# A three-helix minibinder for a YceI-like domain from Rhodohalobacter

The target is a lipid/polyisoprenoid-binding YceI-like domain-containing protein from Rhodohalobacter. The chosen site poses a mixed chemical problem: oily side chains from its strands and loops lie among several acids, so a binder must bury grease and answer negative charge on the same surface. The binder is a 68-residue minibinder with three helices, the third supplying most of the contacts.

Every structure here is a computed model, and "better" or "worse" reflects how a structure prediction model scored each variant's interface, not a laboratory measurement. Whether any of these designs really binds is unknown.

Target sequence: MRRITYLIAITWIAGLLTLSCSESSVGNDDLGLGNATFSVSGDVEGSKSGMADFSGFNMNNLYSWDISIHDFDPQTFSLQFMIVSDSEIEQPSTGTYSIGNEPDSDFTASFTDTEDGFDNSVEYSTLFGEYSGTLTITESGSDVIKGTFSFTAGEENFDPEVPNREVSVTNGEFEARPRMQ

Starting binder sequence: MEEIFKLIKELKEIKDEEEFFERFFEISEKIKELEENGEEDPYSIRMLKKLLAKVLKKFLRKQQQEQQ

The predicted pose of the binder on its target:
């Protein structure tokens, strides 16, 4: 009886160790910082990965809630999905959400290229023009939000005579953790 | 409307925390006044609020990174 119990326990421990080795303790998941990956094409080209977090905020009755993704050492991009309201915002549940700037769009999105530093960054968003996409939340809990995304975005330019640069963000996947203060 | 866009663009360049929040509150109050007075349509007001919130979030993120 005790020998059988030890064999079962050893099998479980070996299984856990194998999973741990597969993780290699590399990446943001081990530190509770989240992770995300996506492709960008158009006026910026590449595959990106980074940390992912989420938070709600209120200052002067400007309520916002966002999922933010960025890398570091150095930061080459940031990406954000945001809700803005005049009233408190509850954490979104699972579902498929629209990205855009129409009155009934659920989120706005932005992608900022910081390859050349923060002072030379180029920001692409869905705030101006006919840019849109989809954010799918597949898990929504107090400690984690997971999902997928894709969207198009244009450079924020207030001069209608200058053509905007544009990007397409595709194959987005994320696991976001609560933002640390 | 163009005035507030200019103010938000200038806000993006402010690095000092105290100066940033002073300008942020001023811009926030200007947007509120435009909304209450009906001087701009609801779509334009919502866009200004989204833009202001985005600038704020970027500032807070930068402050966090510089402290680490």

On the target, Phe57, Met59, Leu62, Met82, Val84, Leu127 and Phe158 are the greasy part, while Asp66, Asp86, Asp119, Glu123 and Glu156 carry the negative charge. Each design below was compared with the incumbent, the best design up to that point.

1. The first design carried Arg46→Val/Lys54→Arg, both on the binder's helix 3. Arg46 had packed on the target's Pro103, and Lys54 had formed salt bridges with Glu123 and Glu156. The design was less likely to bind, by the model, and the incumbent stayed. The modelled placement was too uncertain to read new contacts from, so the cause stays open; Arg54 at least kept the positive charge.

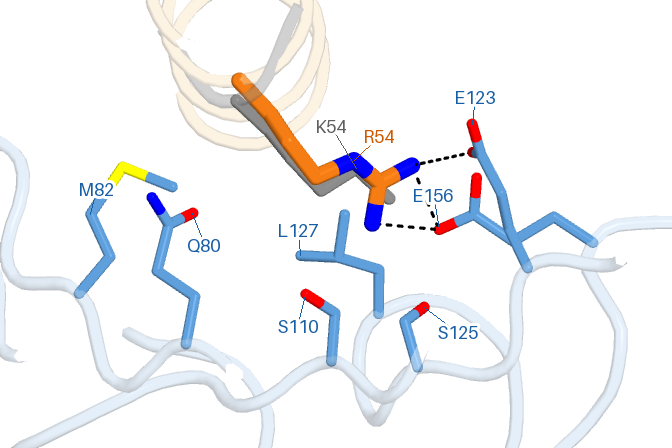
Close-up of Lys54→Arg, old side chain gray and new one orange, with target residues including Glu123, Glu156 and Leu127 in blue. Each close-up shows one of several predicted models, with close polar atoms joined by dashes; a bond that most other predictions lack is treated as absent in the text.

2. Next came Lys12→Arg/Leu56→Glu. On helix 1, Lys12 had made a salt bridge with the target's Glu123; on helix 3, Leu56 had packed on Phe57 and Met59. The predicted effect was strongly negative, and the incumbent was kept. Again no reliable pose emerged. A likely reason is that Glu56 placed a charge where the target offers oily side chains.

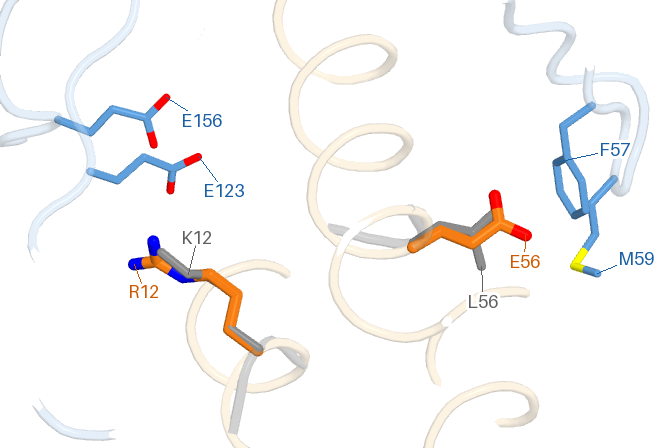
Close-up of Lys12→Arg and Leu56→Glu, laid onto the earlier design's pose, with the target's Phe57, Met59, Glu123 and Glu156.

3. This design combined Lys15→Arg/Lys57→Trp. Lys15, in a loop, had only grazed the target's Asp119. Lys57, on helix 3, had packed on Phe57 and Asp66, with a salt bridge to Asp66 and a hydrogen bond to Ser64, but it also sat near the like-charged Arg179. The design was far superior by the score and became the incumbent. Arg15 now made a salt bridge with Asp119, while Trp57 hydrogen-bonded to Asp66 and packed on Asp66, Ser68, Gln80, Met82 and Arg179. Binder Lys32 also gained hydrogen bonds to Asn60. The broad aromatic side chain of Trp57 probably suits this mixed surface, though the pair cannot be separated.

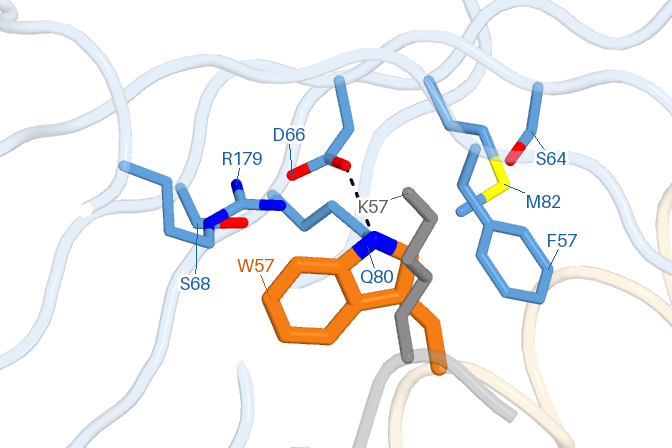
Close-up of Lys57→Trp, with target residues including Asp66, Ser68, Gln80, Met82 and Arg179.

4. Two helix 3 positions changed in Lys50→Tyr/Ala53→Ile. Lys50 had packed on the target's Val84, Thr108 and Leu127, and Ala53 on Leu62 and Val84. By the model, this design was much less likely to bind than the incumbent, which remained. Yet Tyr50 kept its old contacts and added Met82, and Ile53 reached Phe57, Leu62 and Met82. Elsewhere, Lys32 lost its hydrogen bonds to Asn60 and Leu52 its packing on Leu62. The larger side chains may have crowded their neighbours.

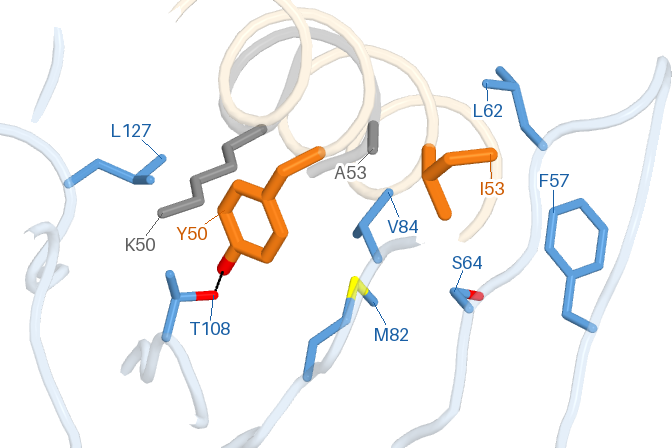
Close-up of Lys50→Tyr and Ala53→Ile, with target residues including Leu62, Met82, Val84, Thr108 and Leu127.

5. Phe21→Ser/Gln65→Glu altered helices 2 and 3. Phe21 had packed on the target's Met59; Gln65 had packed on Phe118 and Gln75 and hydrogen-bonded to Gln75. The score was essentially unchanged, so the incumbent stayed. Ser21 made only slight contact with Met59, and Glu65 kept Phe118 but lost Gln75. Trp57 gained a hydrogen bond to Ser68 while losing its packing on Asp66 and Arg179. Either these contacts matter little or opposing effects cancelled; the pair cannot say which.

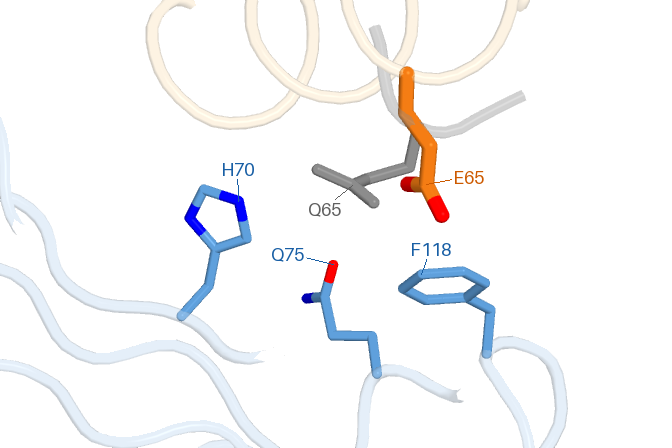
Close-up of Gln65→Glu, with the target's His70, Gln75 and Phe118.

6. In Glu35→Met/Lys58→Pro, Glu35 on helix 2 had sat close to the like-charged Asp86 of the target. Lys58, on helix 3, had made a salt bridge with Glu123 and a hydrogen bond to Thr112. The design was far inferior by the score, leaving the incumbent in place. The binder shifted on the target, neither new residue held a lasting contact, and Lys32 again lost its hydrogen bonds to Asn60. Proline disfavours the middle of a helix, which may account for much of this.

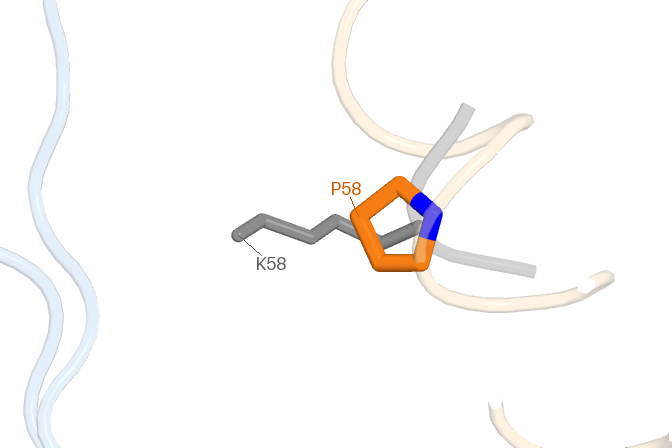
Close-up of Lys58→Pro, with the old binder laid onto the new pose and no target residue near enough to be drawn.

7. Lys12→Tyr/Lys50→Leu replaced two lysines. Lys12 had made a salt bridge with the target's Glu156, and Lys50 had packed on Val84, Thr108 and Leu127. The predicted effect was strongly negative, and the incumbent held. Tyr12 made only glancing contact with Glu123 and Glu156, whereas Leu50 packed on the same three residues as before. Lys32 lost its hydrogen bonds to Asn60 once more. Removing two positive charges from a site rich in acids is a plausible cause.

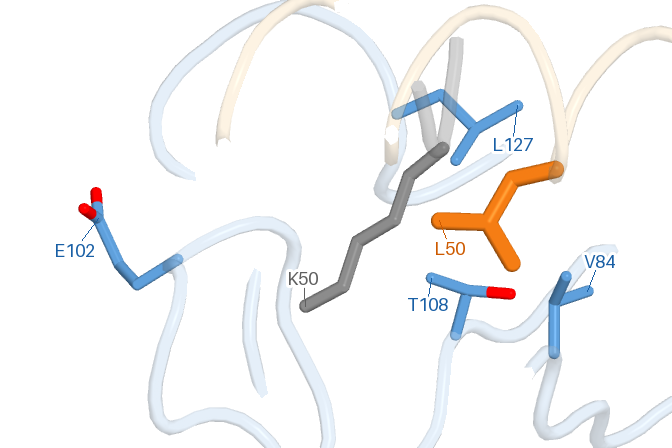
Close-up of Lys50→Leu, with the target's Val84, Glu102, Thr108 and Leu127.

8. Two arginines entered helix 3 with Lys58→Arg/Leu60→Arg. Lys58 had bridged to the target's Glu123 and hydrogen-bonded to Thr112; Leu60 had packed on Phe57. The model judged this design more likely to bind, and it became the incumbent. Arg58 hydrogen-bonded to Ser121 instead, while Arg60 still packed on Phe57 but sat near the like-charged Arg179. Trp57 switched its hydrogen bond from Asp66 to Ser68, and binder Lys62 began packing on Phe118. These contacts do not clearly explain the gain, since a salt bridge was lost along the way.

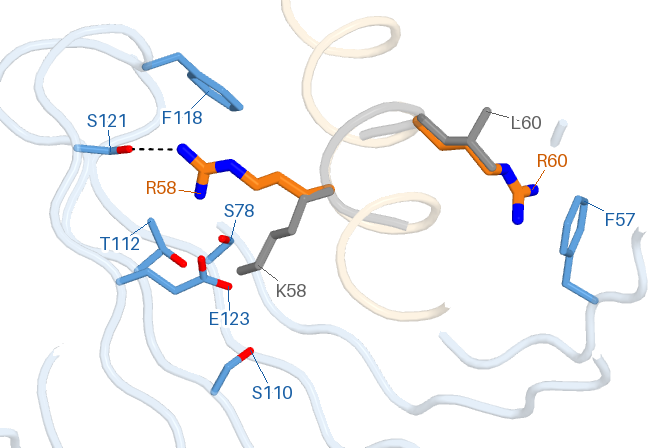
Close-up of Lys58→Arg and Leu60→Arg, with target residues including Phe57, Thr112, Ser121 and Glu123.

9. Lys12→Arg/Lys54→Met followed. Both lysines had made salt bridges with the target's Glu123 and Glu156, and Lys54 had also packed on Glu123 and Leu127. This design was much less likely to bind, by the model, and the incumbent stayed. Arg12 kept both salt bridges and added packing on Phe158. Met54 packed on Ser110 and Leu127 but could not pair with the acids, although Arg58 now bridged to Glu123. The lost charge at position 54 is a reasonable suspect.

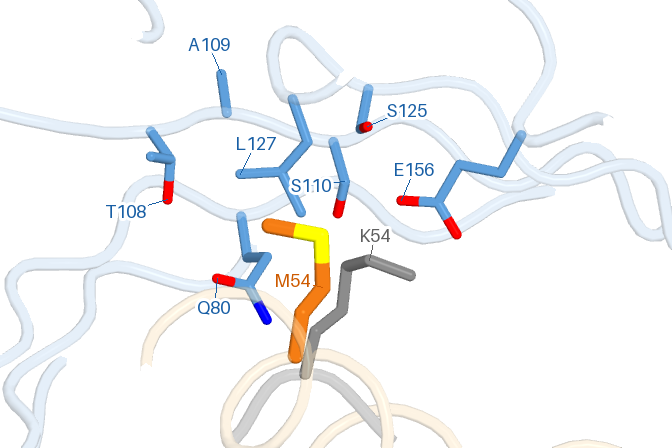
Close-up of Lys54→Met, with target residues including Ser110, Leu127 and Glu156.

10. Helix 3 changed again in Lys50→Ser/Arg58→Met. Lys50 had packed on the target's Val84, Thr108 and Leu127 and hydrogen-bonded to Asn101; Arg58 had hydrogen-bonded to Ser121. The design fell far below the incumbent, which was retained. Ser50 made only faint contact with Met82, Val84, Thr108 and Leu127, and Met58 little with Glu123. Serine is probably too short to fill the place of lysine, though the loss of Arg58 may have contributed.

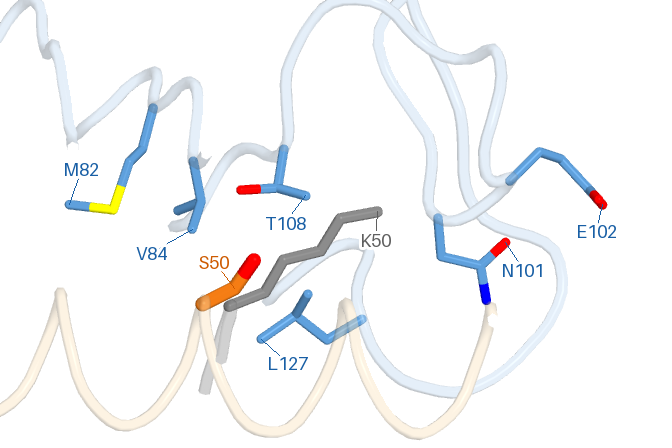
Close-up of Lys50→Ser, with target residues including Val84, Asn101, Thr108 and Leu127.

11. Lys12→Arg/Ser28→Leu touched helices 1 and 2. Lys12 had made salt bridges with the target's Glu123 and Glu156, and Ser28 had hydrogen-bonded to Asn60. The predicted effect was positive, and this design became the incumbent. Arg12 kept the bridge to Glu123 and packed on Phe158, while Leu28 packed on Leu62. Trp57 added packing on Leu79, but Glu29 and Lys32 each lost a hydrogen bond to Asn60. Matching an oily side chain to Leu62 may have outweighed those losses.

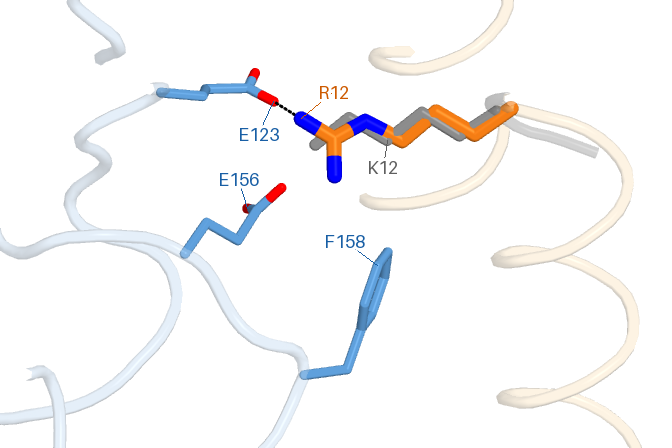
Close-up of Lys12→Arg, with the target's Glu123, Glu156 and Phe158.

12. In Phe24→Tyr/Glu35→Met, both on helix 2, Phe24 had packed on the target's Met59 and Glu35 had stood near the like-charged Asp86. The design was far inferior by the score, so the incumbent remained. Tyr24 still packed on Met59, and Met35 found no lasting partner. Trp57 lost its packing on Ser68 and Leu79. The local contacts do not explain so large a drop; a polar hydroxyl in an oily spot is one possibility.

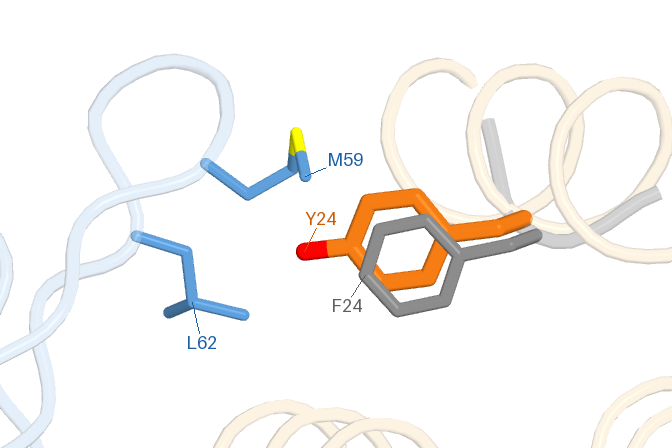
Close-up of Phe24→Tyr, with the target's Met59 and Leu62.

13. Arg46→Gln/Leu56→Ala trimmed helix 3. Arg46 had made slight contact with the target's Pro103, and Leu56 had packed on Phe57 and Met59. The model rated this design less likely to bind, and the incumbent stayed. Gln46 had no lasting contact, and Ala56 made only light contact with Met59. Alanine is probably too small to cover the oily surface that leucine had covered.

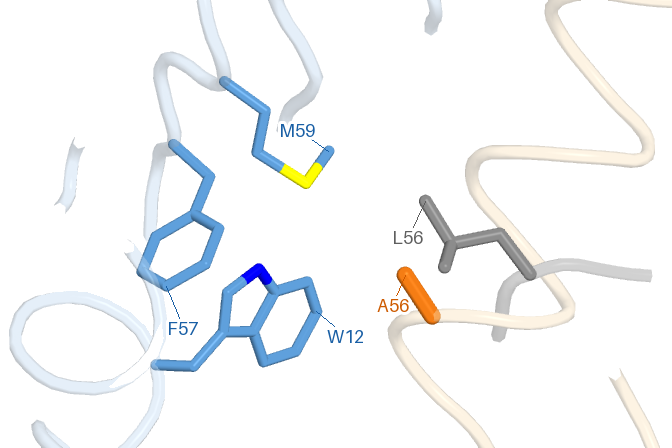
Close-up of Leu56→Ala, with the target's Trp12, Phe57 and Met59.

14. With Phe21→Leu/Ala53→Phe, the old Phe21 had packed on the target's Met59 and Ala53 on Met82. The predicted effect was negative, and the incumbent was kept. Leu21 lost its contact, while Phe53 packed on Phe57, Leu62, Ser64 and Met82. Leu28 let go of Leu62, and Lys54 of Met82. The bulk of Phe53 may have displaced these neighbours.

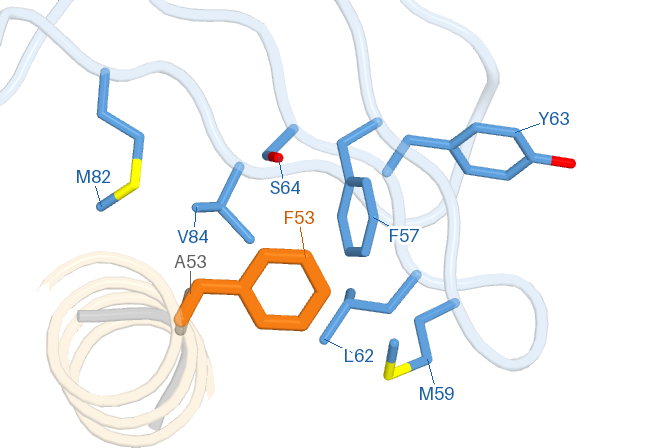
Close-up of Ala53→Phe, with target residues including Phe57, Leu62, Ser64 and Met82.

15. Lys54→Tyr/Gln68→Ala changed helix 3 and the tail. Lys54 had packed on the target's Met82 and Leu127 and bridged to Glu123 and Glu156; Gln68 had lightly touched Phe72 and Asp73. This design was inferior by the score, and the incumbent stood. Tyr54 hydrogen-bonded to and packed on Glu123 but no longer reached Glu156, and Ala68 touched nothing steadily. A neutral tyrosine cannot replace lysine's charge between two acids, which probably hurt.

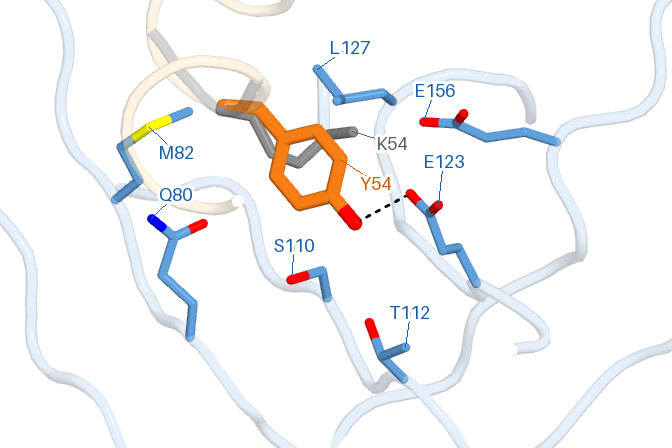
Close-up of Lys54→Tyr, with target residues including Met82, Glu123, Leu127 and Glu156.

The best design overall was therefore the one from design 11, carrying Lys12→Arg, Lys15→Arg, Ser28→Leu, Lys57→Trp, Lys58→Arg and Leu60→Arg. It scored far above the starting binder, with a confidently predicted interface.

Final binder sequence: MEEIFKLIKELREIRDEEEFFERFFEILEKIKELEENGEEDPYSIRMLKKLLAKVLWRFRRKQQQEQQ

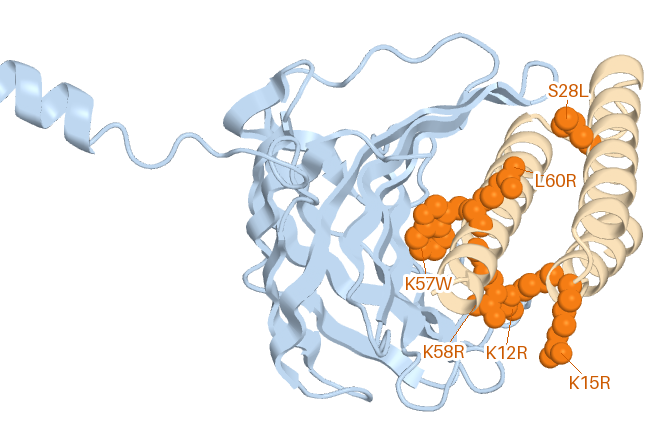
The whole final complex, target pale blue and binder pale orange, with the side chains that differ from the start shown as orange spheres.

What does this target want from a binder? The predictions favor a helix 3 that mixes charge with grease. Lysine is the safest choice at positions 50 and 54: every replacement tried there came in a losing pair, including arginine at 54, so positive charge alone may not be enough. Position 57 favors tryptophan, and position 56 favors leucine over glutamate or alanine. Position 53 seems best kept small, as isoleucine and phenylalanine both appeared in losing designs despite gaining contacts.

On helix 1, a positive residue at position 12 suits Glu123 and Glu156. Arginine there featured in one winning pair and two losing ones, so its edge over lysine is unproven. Arginine at 15 can answer Asp119. On helix 2, leucine at 28 and phenylalanine at 24 fit the oily patch around Leu62 and Met59, while position 21 looks more forgiving. Arginine is favored at 58, where proline and methionine accompanied large losses.

The predictions advise against placing acids on the oily patch, proline within helix 3, or neutral residues opposite Glu123 and Glu156. Removing Glu35 to relieve its closeness to Asp86 never accompanied a gain. Since every design changed two residues at once, these remain leads to test singly, not settled rules.